The nanobody covered a surface of its target, a cytoplasmic protein from Bacillaceae, formed mainly by one face of a helix and a strand near the C-terminus. This surface offered hydrophobic side chains, acidic groups and backbone available for hydrogen bonding. All structures and binding outcomes described here were computed predictions, not measurements.

Target sequence: MRFPKDEDGQTLELLYKNGVDFNKKHQLDFFIVLENEKDAFELGRELEERNFMFTIEEDPETKEWVCCVTKEMYLDYDEIVSFQKELNKLSKPFNGYCDGWGTLVE

Starting nanobody sequence: QLQLVESGGGLVQAGGSMRLSCAASGTSSITYAGWHRQAPGKQRELVARIFNDVTLYDDSVKGRFTISRDNTKNTVYLQMNSLKVEDTAVYYCAADDRVWVSTSSSRFAYWGQGTQVTVSS

In silico complex, binder last:
């Protein structure tokens, strides 16, 4: 199986080589960084209106606000890239951007 | 909880070798770890990652650097060979004690304070 050479593809390669099952859905967390509390909660209202599952908290080290959007999906490169683009589009009006994704491996 | 302490940095001539260590202390063992570096005036970059026994490297260090770990010592290593002047940076260890993998370097739960590597010509 071949993966793209960017960060998303390399992360998928790591999961694949560790025997993670790509034939089932996994809970993926996507991170959106925002500059302040107001922007984060305004984004939160948009996410709530669209029935996304998310949390909002301030990073204690950077003081940046982080919105973590959780989605159950396949570990598929095109789906992951597409969802990050969607989150970027939703975040731009609030000066936010998607900073990547992660998943718990069991 | 993990606390990470890097060691092994210093001054080395180009073409030389150096081994960095990242010792973890606390109640948990390392599952996912990475080495990052930050050169003067540049952003921090991920250099190498390890999840269990699977390793991945940035293209700039592939074939020269090797990440490894010793579960009995809860320690992660970075063996650096054929060092170049452009490898000069502060090297940071980062790790997570959960079974959790992420693309975002800012999402590691634990970070060390860094060790300076200086490569002279």
């Amino acid at each position: 199986m071949r993966f793209p050479k960017d960060e998303d593809g390399q992360t998928l390669e790591l999961l694949y080589k560790n025997g993670v099952d790509f034939n089932k859905k996994h809970q993926l967390d996507f991170f959106i960084v925002l500059e302040n509390e107001k922007d984060a909660f305004e984004l939160g209202r948009e996410l709530e209106e669209r029935n996304f599952m998310f949390t909002i908290e301030e990073d204690p080290e950077t003081k940046e606000w982080v919105c973590c959007v959780t989605k159950e999906m396949y570990l598929d490169y095109d789906e992951i890239v597409s969802f990050q683009k969607e989150l970027n589009k939703l975040s731009k009006p609030f000066n936010g951007y998607c900073d990547g994704w992660g998943t718990l491996v069991e | 909880q993990l606390q990470l302490v890097e060691s092994g940095g210093g001054l080395v001539q180009a073409g030389g070798s150096m081994r960095l260590s990242c010792a973890a202390s606390g109640t948990s063992s390392i599952t996912y770890a990475g080495w990052h570096r930050q050169a003067p005036g540049k952003q921090r970059e991920l250099v190498a990652r390890i999840f269990n026994d699977v390793t991945l490297y940035d293209d700039s260090v592939k074939g020269r650097f090797t990440i490894s770990r010793d579960n009995t010592k809860n320690t992660v290593y970075l063996q650096m060979n054929s060092l170049k002047v452009e490898d000069t940076a502060v090297y940071y260890c980062a790790a997570d004690d959960r079974v959790w993998v992420s693309t975002s370097s800012s999402r590691f739960a634990y970070w060390g304070q860094g060790t300076q590597v200086t490569v002279s010509s």

Residues were numbered sequentially along each chain, not by an antibody scheme. In the starting model, binder Tyr32 in CDR1 and Phe51, Val54 and Leu56 in CDR2 gathered around Leu14 of the target helix, while binder Arg49 formed a salt bridge with target Glu7. CDR3 followed the strand, with binder Val99, Val101 and Thr103 making backbone hydrogen bonds to target Val105, Thr103 and Trp101, respectively. Binder Arg107 paired with target Asp99.

Per the model, p.Val101Ala in CDR3 probably enhanced recognition of the target relative to the starting design. Valine had rested against target Leu15 and bonded to the backbone of target Thr103, whereas alanine made no persistent contact in this mutant. The contacts did not explain the gain, although a smaller side chain may have let the loop settle differently. The substitution was carried forward.

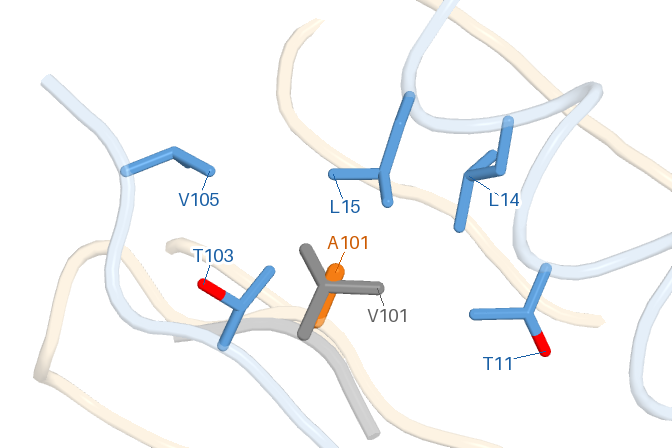
The p.Val101Ala site, with the old side chain in gray, the new one in orange, and target Thr11, Leu14, Leu15, Thr103 and Val105 in blue. These views use one predicted model apiece and draw its polar contacts as dashes; some don't hold up in repeat predictions, and the text doesn't count them.

For p.Thr55Ala in CDR2 with p.Asp97Lys in CDR3, the conclusion was that predicted binding improved. Neither original residue had engaged the target steadily; Ala55 still did not, and Lys97 only grazed target Leu104. Binder Arg98 took over contacts with target Phe31 and Gly102 from binder Trp100. Exchanging a negative charge for a positive one may have suited this acidic target, but neither substitution was tested alone. Both were retained in the best design so far.

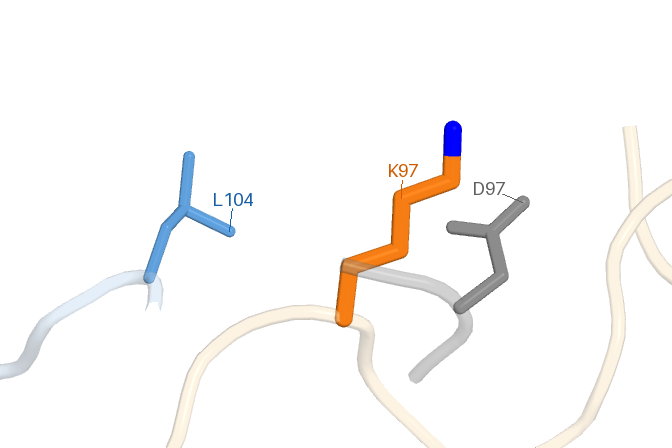
The p.Asp97Lys site beside target Leu104, with the previous binder superimposed on the new pose.

The binder bearing p.Leu56Ser and p.Lys97Trp was predicted to bind far more weakly than the best design so far. Leu56 had lain against Gln10 and Leu14 of the target helix, while serine scarcely reached Gln10. Trp97 found no stable contact, and binder Arg98 lost its packing on target Phe31, Gly102 and Thr103. Reduced hydrophobic cover of the helix plausibly contributed, though the effects could not be separated. Neither substitution was kept.

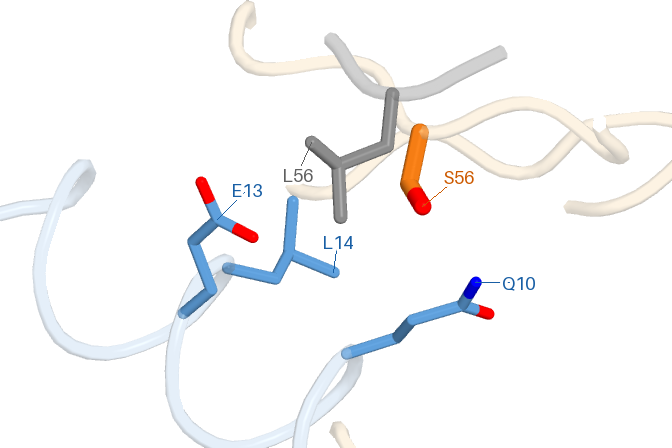
The p.Leu56Ser site with target Gln10, Glu13 and Leu14.

Had p.Arg98Leu been adopted in CDR3, binding would have been expected to fall below that of the best design so far. Arginine had formed a salt bridge with target Asp29 and contacted target Phe31, Gly102 and Thr103. Leucine, shorter and uncharged, lay against target Thr103 and Leu104. These contacts did not establish which difference mattered, and the mutant was set aside.

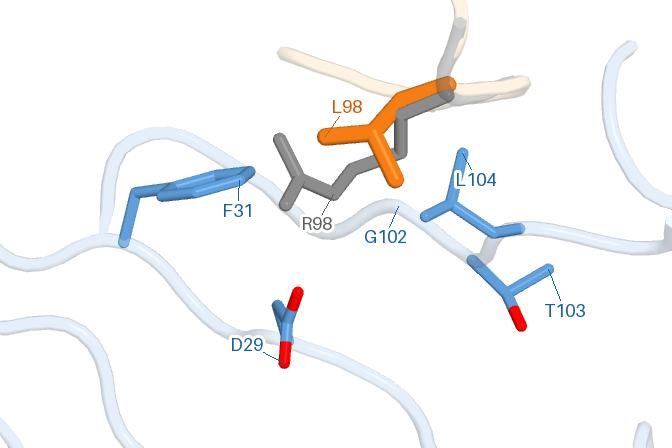
The p.Arg98Leu site with target Asp29, Phe31, Gly102, Thr103 and Leu104.

The p.Ala101Leu mutant was compared with the best design so far, and its predicted binding was judged far worse. In that reference design, binder Ala101 sat against target Glu7, Thr11 and Trp101 and shared a backbone hydrogen bond with Trp101. Binder Thr103 had held this place at the start, suggesting that CDR3 had shifted along the strand. Leucine kept these contacts and also reached target Asp8, but the salt bridge from binder Arg49 to target Glu7 disappeared. Its bulk probably crowded the junction of helix and strand, and alanine was retained.

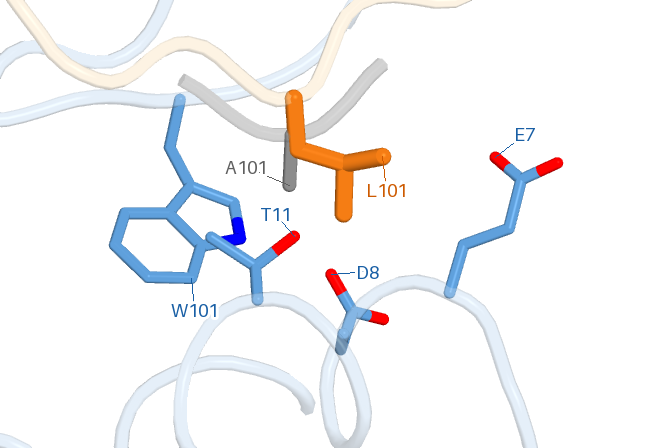
The p.Ala101Leu site with target Glu7, Asp8, Thr11 and Trp101.

According to the model, p.Ala101Ile probably impaired recognition of the target severely. Isoleucine preserved alanine's backbone bond and its contacts with target Glu7 and Trp101, but not with Thr11. Binder Arg49 again lost its salt bridge, and binder Arg98 left target Phe31 and Gly102. Branching nearer the backbone apparently made a large side chain no easier to accommodate. The substitution was discarded.

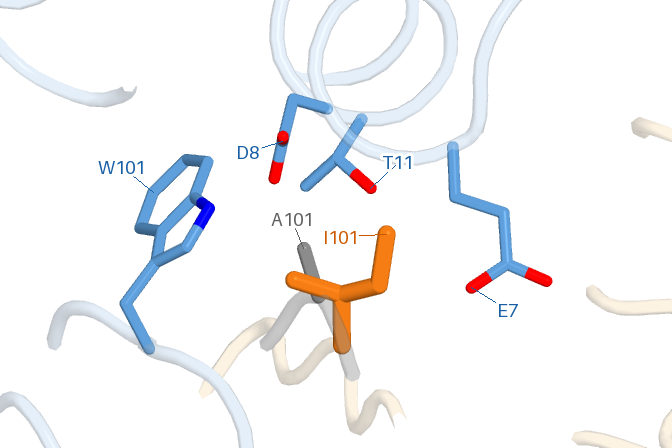
The p.Ala101Ile site with target Glu7, Asp8, Thr11 and Trp101.

For p.Ala101Leu combined with p.Thr103His in CDR3, the finding was that computed binding deteriorated. Relative to alanine, Leu101 exchanged target Thr11 for Asp8, and the salt bridge of binder Arg49 was again absent. Binder Thr103 had made no lasting contact, and histidine only brushed target Glu7. The penalty was milder than with leucine alone, for reasons the contacts left unclear. The pair was not carried forward.

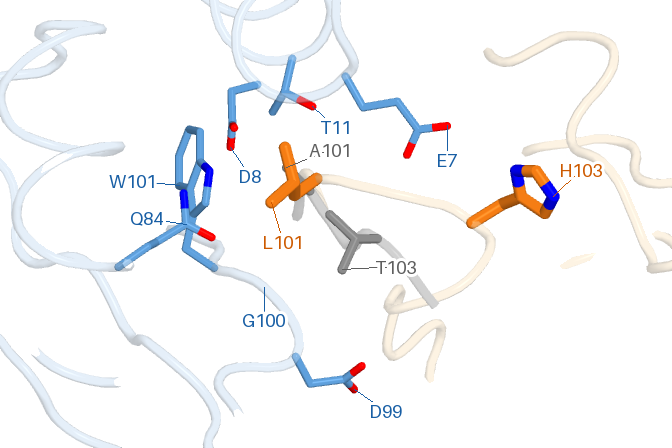
The p.Ala101Leu and p.Thr103His sites with target residues including Glu7, Asp8, Thr11 and Trp101.

The binder carrying p.Leu56Arg in CDR2 was predicted to hold the target less well than the best design so far. Leucine's packing on target Gln10 and Leu14 gave way to a salt bridge with target Glu13, which placed the new positive charge near target Lys17. The ion pair probably could not offset the lost nonpolar contact and the nearby repulsion. Leucine was kept.

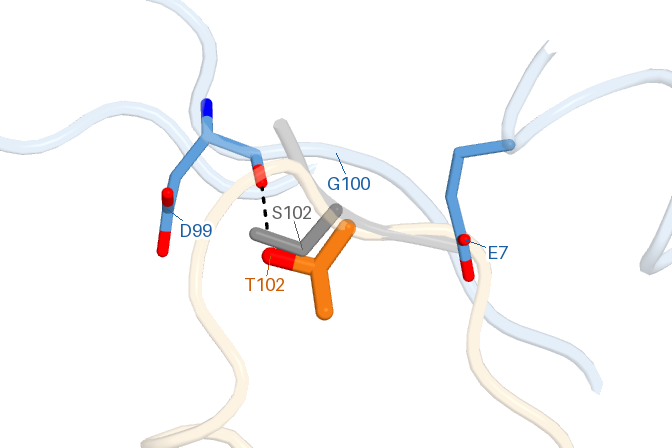
The p.Ser102Thr site with target Glu7, Asp99 and Gly100.

That site belonged to a mutant tested just before the arginine one, combining p.Asn52Gln in CDR2 with p.Ser102Thr in CDR3. Had this pair been adopted, the best design so far would have remained the better predicted binder. Asn52 had hydrogen-bonded to target Asn18, which the longer glutamine merely touched. Ser102 had bonded to both backbone and side chain of target Asp99, whereas threonine kept only the backbone bond. Either lost bond could have mattered, and both substitutions were dropped.

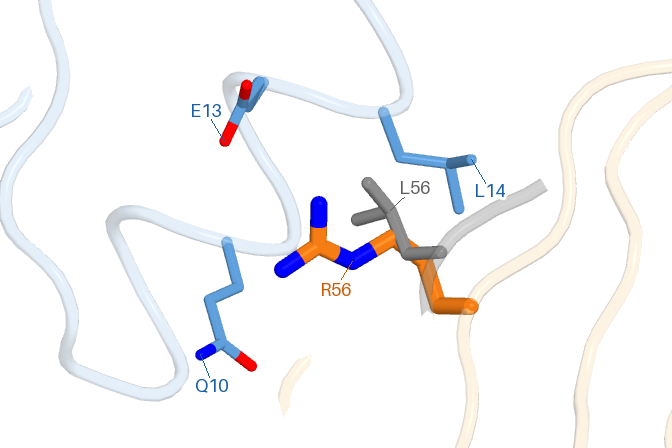
The p.Leu56Arg site with target Gln10, Glu13 and Leu14.

When the p.Leu56Ile mutant was assessed against the best design so far, its predicted binding was about equivalent. Isoleucine covered target Gln10 and Leu14 as leucine had, suggesting that this part of the helix accepted either shape of a medium-sized aliphatic side chain. Leucine stayed in place.

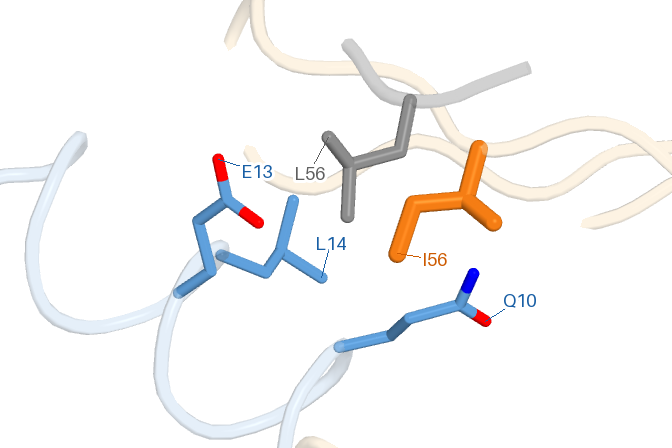
The p.Leu56Ile site with target Gln10, Glu13 and Leu14.

Per the model, p.Ala101Val with p.Ser104Gly in CDR3 probably impaired recognition by a large margin. Valine retained target Thr11 and Trp101 but lost Glu7, which also lost its salt bridge with binder Arg49. Glycine, lacking a hydroxyl, gave up the hydrogen bond from Ser104 to target Asp99. Crowding and the missing polar contact may both have contributed. Neither substitution was retained.

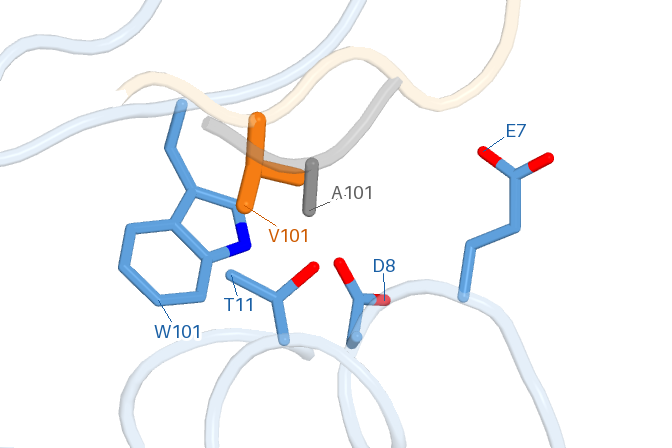
The p.Ala101Val site with target Glu7, Asp8, Thr11 and Trp101.

The result for p.Leu56Tyr with p.Ser102His was that modelled binding deteriorated. Tyrosine kept leucine's contacts and added packing and a hydrogen bond with target Glu13. Histidine replaced serine's bonds to target Asp99 with bonds to target Glu7, which no longer paired with binder Arg49. Although binder Lys97 gained a backbone bond to target Val105, the new interactions apparently did not compensate for those displaced. The pair was rejected, with neither substitution isolated as the cause.

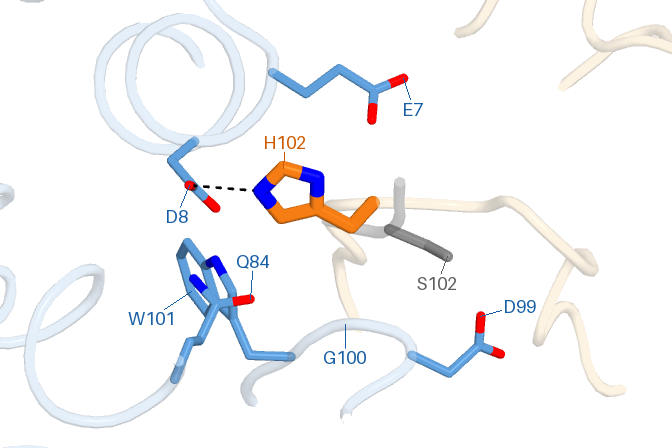
The p.Ser102His site with target residues including Glu7, Asp8 and Asp99.

The binder bearing p.Ala101Thr was predicted to bind less well than the best design so far. Threonine added a hydrogen bond to the backbone of target Trp101 but lost alanine's contact with target Glu7, and binder Ser104 released target Asp99. As with the other larger residues at this position, size seemed to outweigh any added interaction. Alanine was again retained.

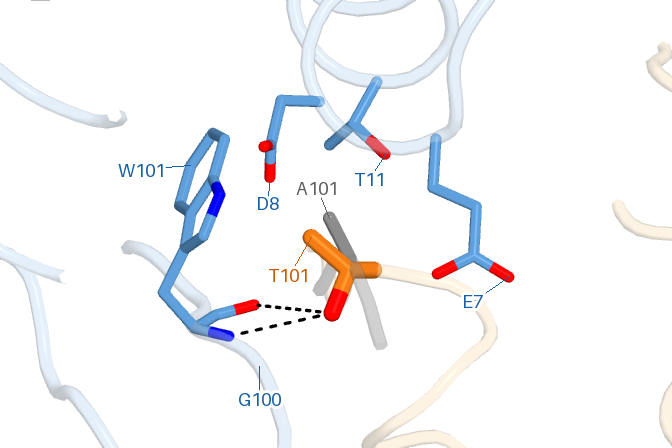
The p.Ala101Thr site with target Glu7, Asp8, Thr11, Gly100 and Trp101.

Had p.Ser102Tyr gone ahead, the result would have been a weaker predicted binder than the best design so far. The ring spread over target Glu7, Asp8, Gln84 and Gly100, but serine's hydrogen bonds to target Asp99 were lost, as was that of binder Ser104. Broader packing appeared to be a poor exchange for small hydroxyl side chains at this carboxylate. Serine was kept.

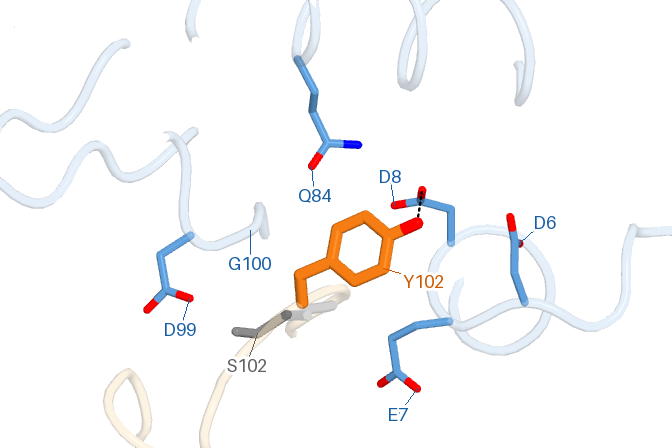
The p.Ser102Tyr site with target Asp6, Glu7, Asp8, Gln84, Asp99 and Gly100.

The mutant combining p.Arg98Ile and p.Thr103Ser was compared with the best design so far, and its computed binding was judged about the same. Isoleucine gave up arginine's contacts with target Asp29 and Phe31 and lay along target Gly102, Thr103 and Leu104. Ser103 lightly touched target Glu7, where threonine had made no steady contact. Binder Lys97 and Val99 gained contacts with target Val105, possibly balancing the losses. The pair was not adopted.

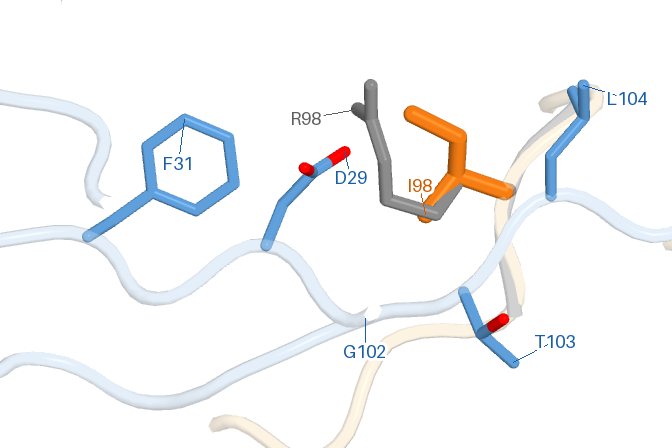
The p.Arg98Ile site with target Asp29, Phe31, Gly102, Thr103 and Leu104.

According to the model, p.Trp100Gln in CDR3 probably enhanced recognition of the target. Tryptophan had made only glancing contact with target Thr11, Trp101 and Gly102. Glutamine packed against Gly102 and formed a hydrogen bond to Thr11 through its backbone, while binder Arg98 gained target Leu104. Removing a bulky, poorly engaged ring may have let the main chain approach more closely. This mutant became the best design so far.

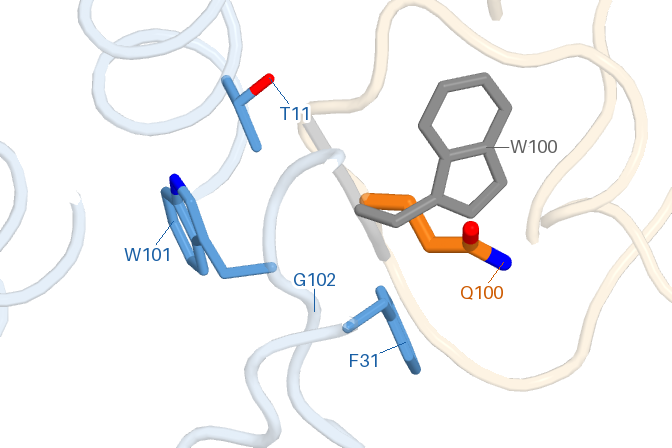
The p.Trp100Gln site with target Thr11, Phe31, Trp101 and Gly102.

For p.Val54Leu in CDR2, the conclusion was that predicted binding held roughly steady. Valine had contacted target Leu14, Lys17 and Asn18, whereas leucine kept only Lys17. Binder Arg107 gained salt bridges with target Asp59 and Glu64, which may have offset the reduced helix contact. Valine was retained.

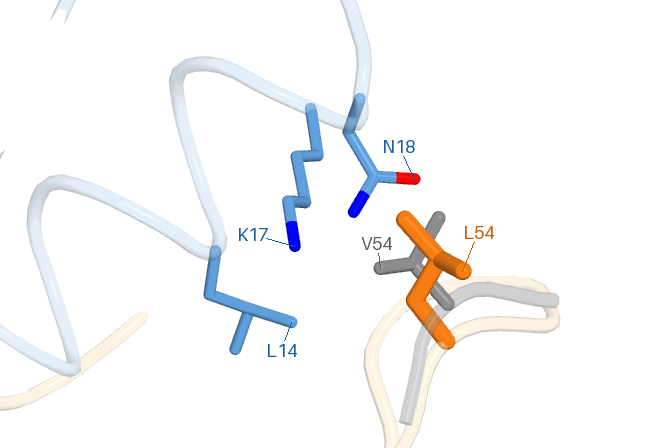
The p.Val54Leu site with target Leu14, Lys17 and Asn18.

The binder bearing p.Arg98Ser and p.Phe108Trp in CDR3 was predicted to bind more tightly than the best design so far. Serine lost arginine's packing and its salt bridge with target Asp29, and only skimmed target Thr103, Leu104 and Val105. Neither aromatic residue at binder position 108 engaged the target steadily. Binder Lys97, however, gained a backbone hydrogen bond with target Val105 and contact with target Glu106. Longer pairing along the target's C-terminal segment may have explained the gain, which could not be assigned to either substitution alone. Both were kept.

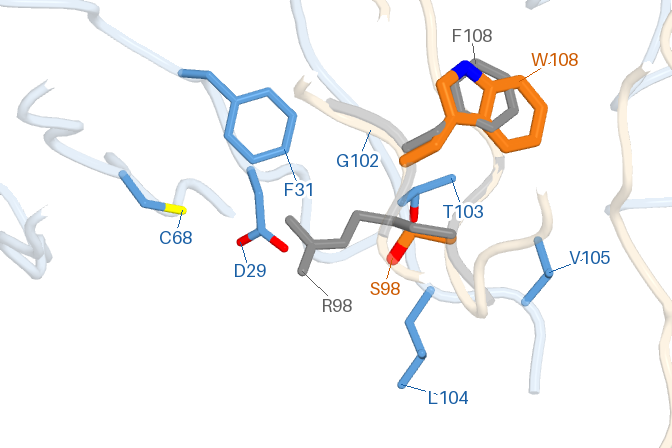
The p.Arg98Ser and p.Phe108Trp sites with target residues including Asp29, Phe31, Thr103, Leu104 and Val105.

This mutant was the best design overall, carrying p.Thr55Ala, p.Asp97Lys, p.Arg98Ser, p.Trp100Gln, p.Val101Ala and p.Phe108Trp. Its predicted binding was far better than that of the starting design, and its interface was modelled with confidence.

Final nanobody sequence: QLQLVESGGGLVQAGGSMRLSCAASGTSSITYAGWHRQAPGKQRELVARIFNDVALYDDSVKGRFTISRDNTKNTVYLQMNSLKVEDTAVYYCAADKSVQASTSSSRWAYWGQGTQVTVSS

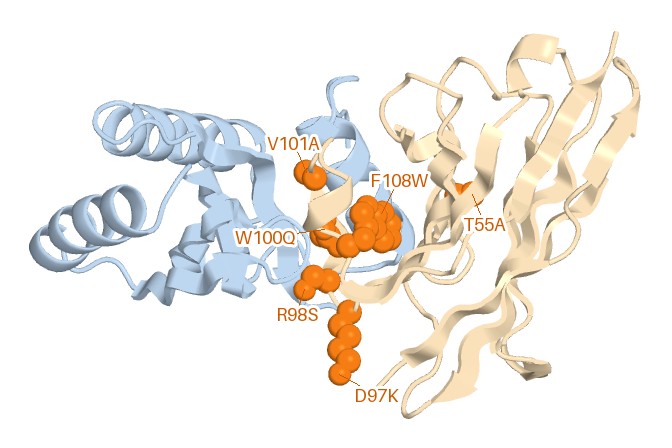
The whole final complex, with the target in pale blue, the binder in pale orange and side chains differing from the start as orange spheres.

Taken together, the predictions favored a binder that covered the target helix with nonpolar side chains and followed the strand with its backbone. Binder Tyr32, Phe51, Val54 and Leu56 surrounded target Leu14, and leucine or isoleucine suited position 56. Polar contacts bordered this patch, from binder Arg49 to target Glu7 and Thr11, and from binder Asn52 to target Asn18. In CDR3, binder Lys97, Val99 and Ala101 paired with the backbone of target Val105, Thr103 and Trp101, while binder Ser102 and Arg107 held target Asp99.

Within that loop, the predictions favored alanine at position 101, serine at 102 and glutamine over tryptophan at 100, and did not require a salt bridge from position 98. They disfavored every larger residue tried at 101, arginine at 56 and tyrosine at 102. Mutants that broke the link between binder Arg49 and target Glu7, or lost hydrogen bonds to target Asp99, were consistently predicted to bind worse, even when they gained contacts elsewhere.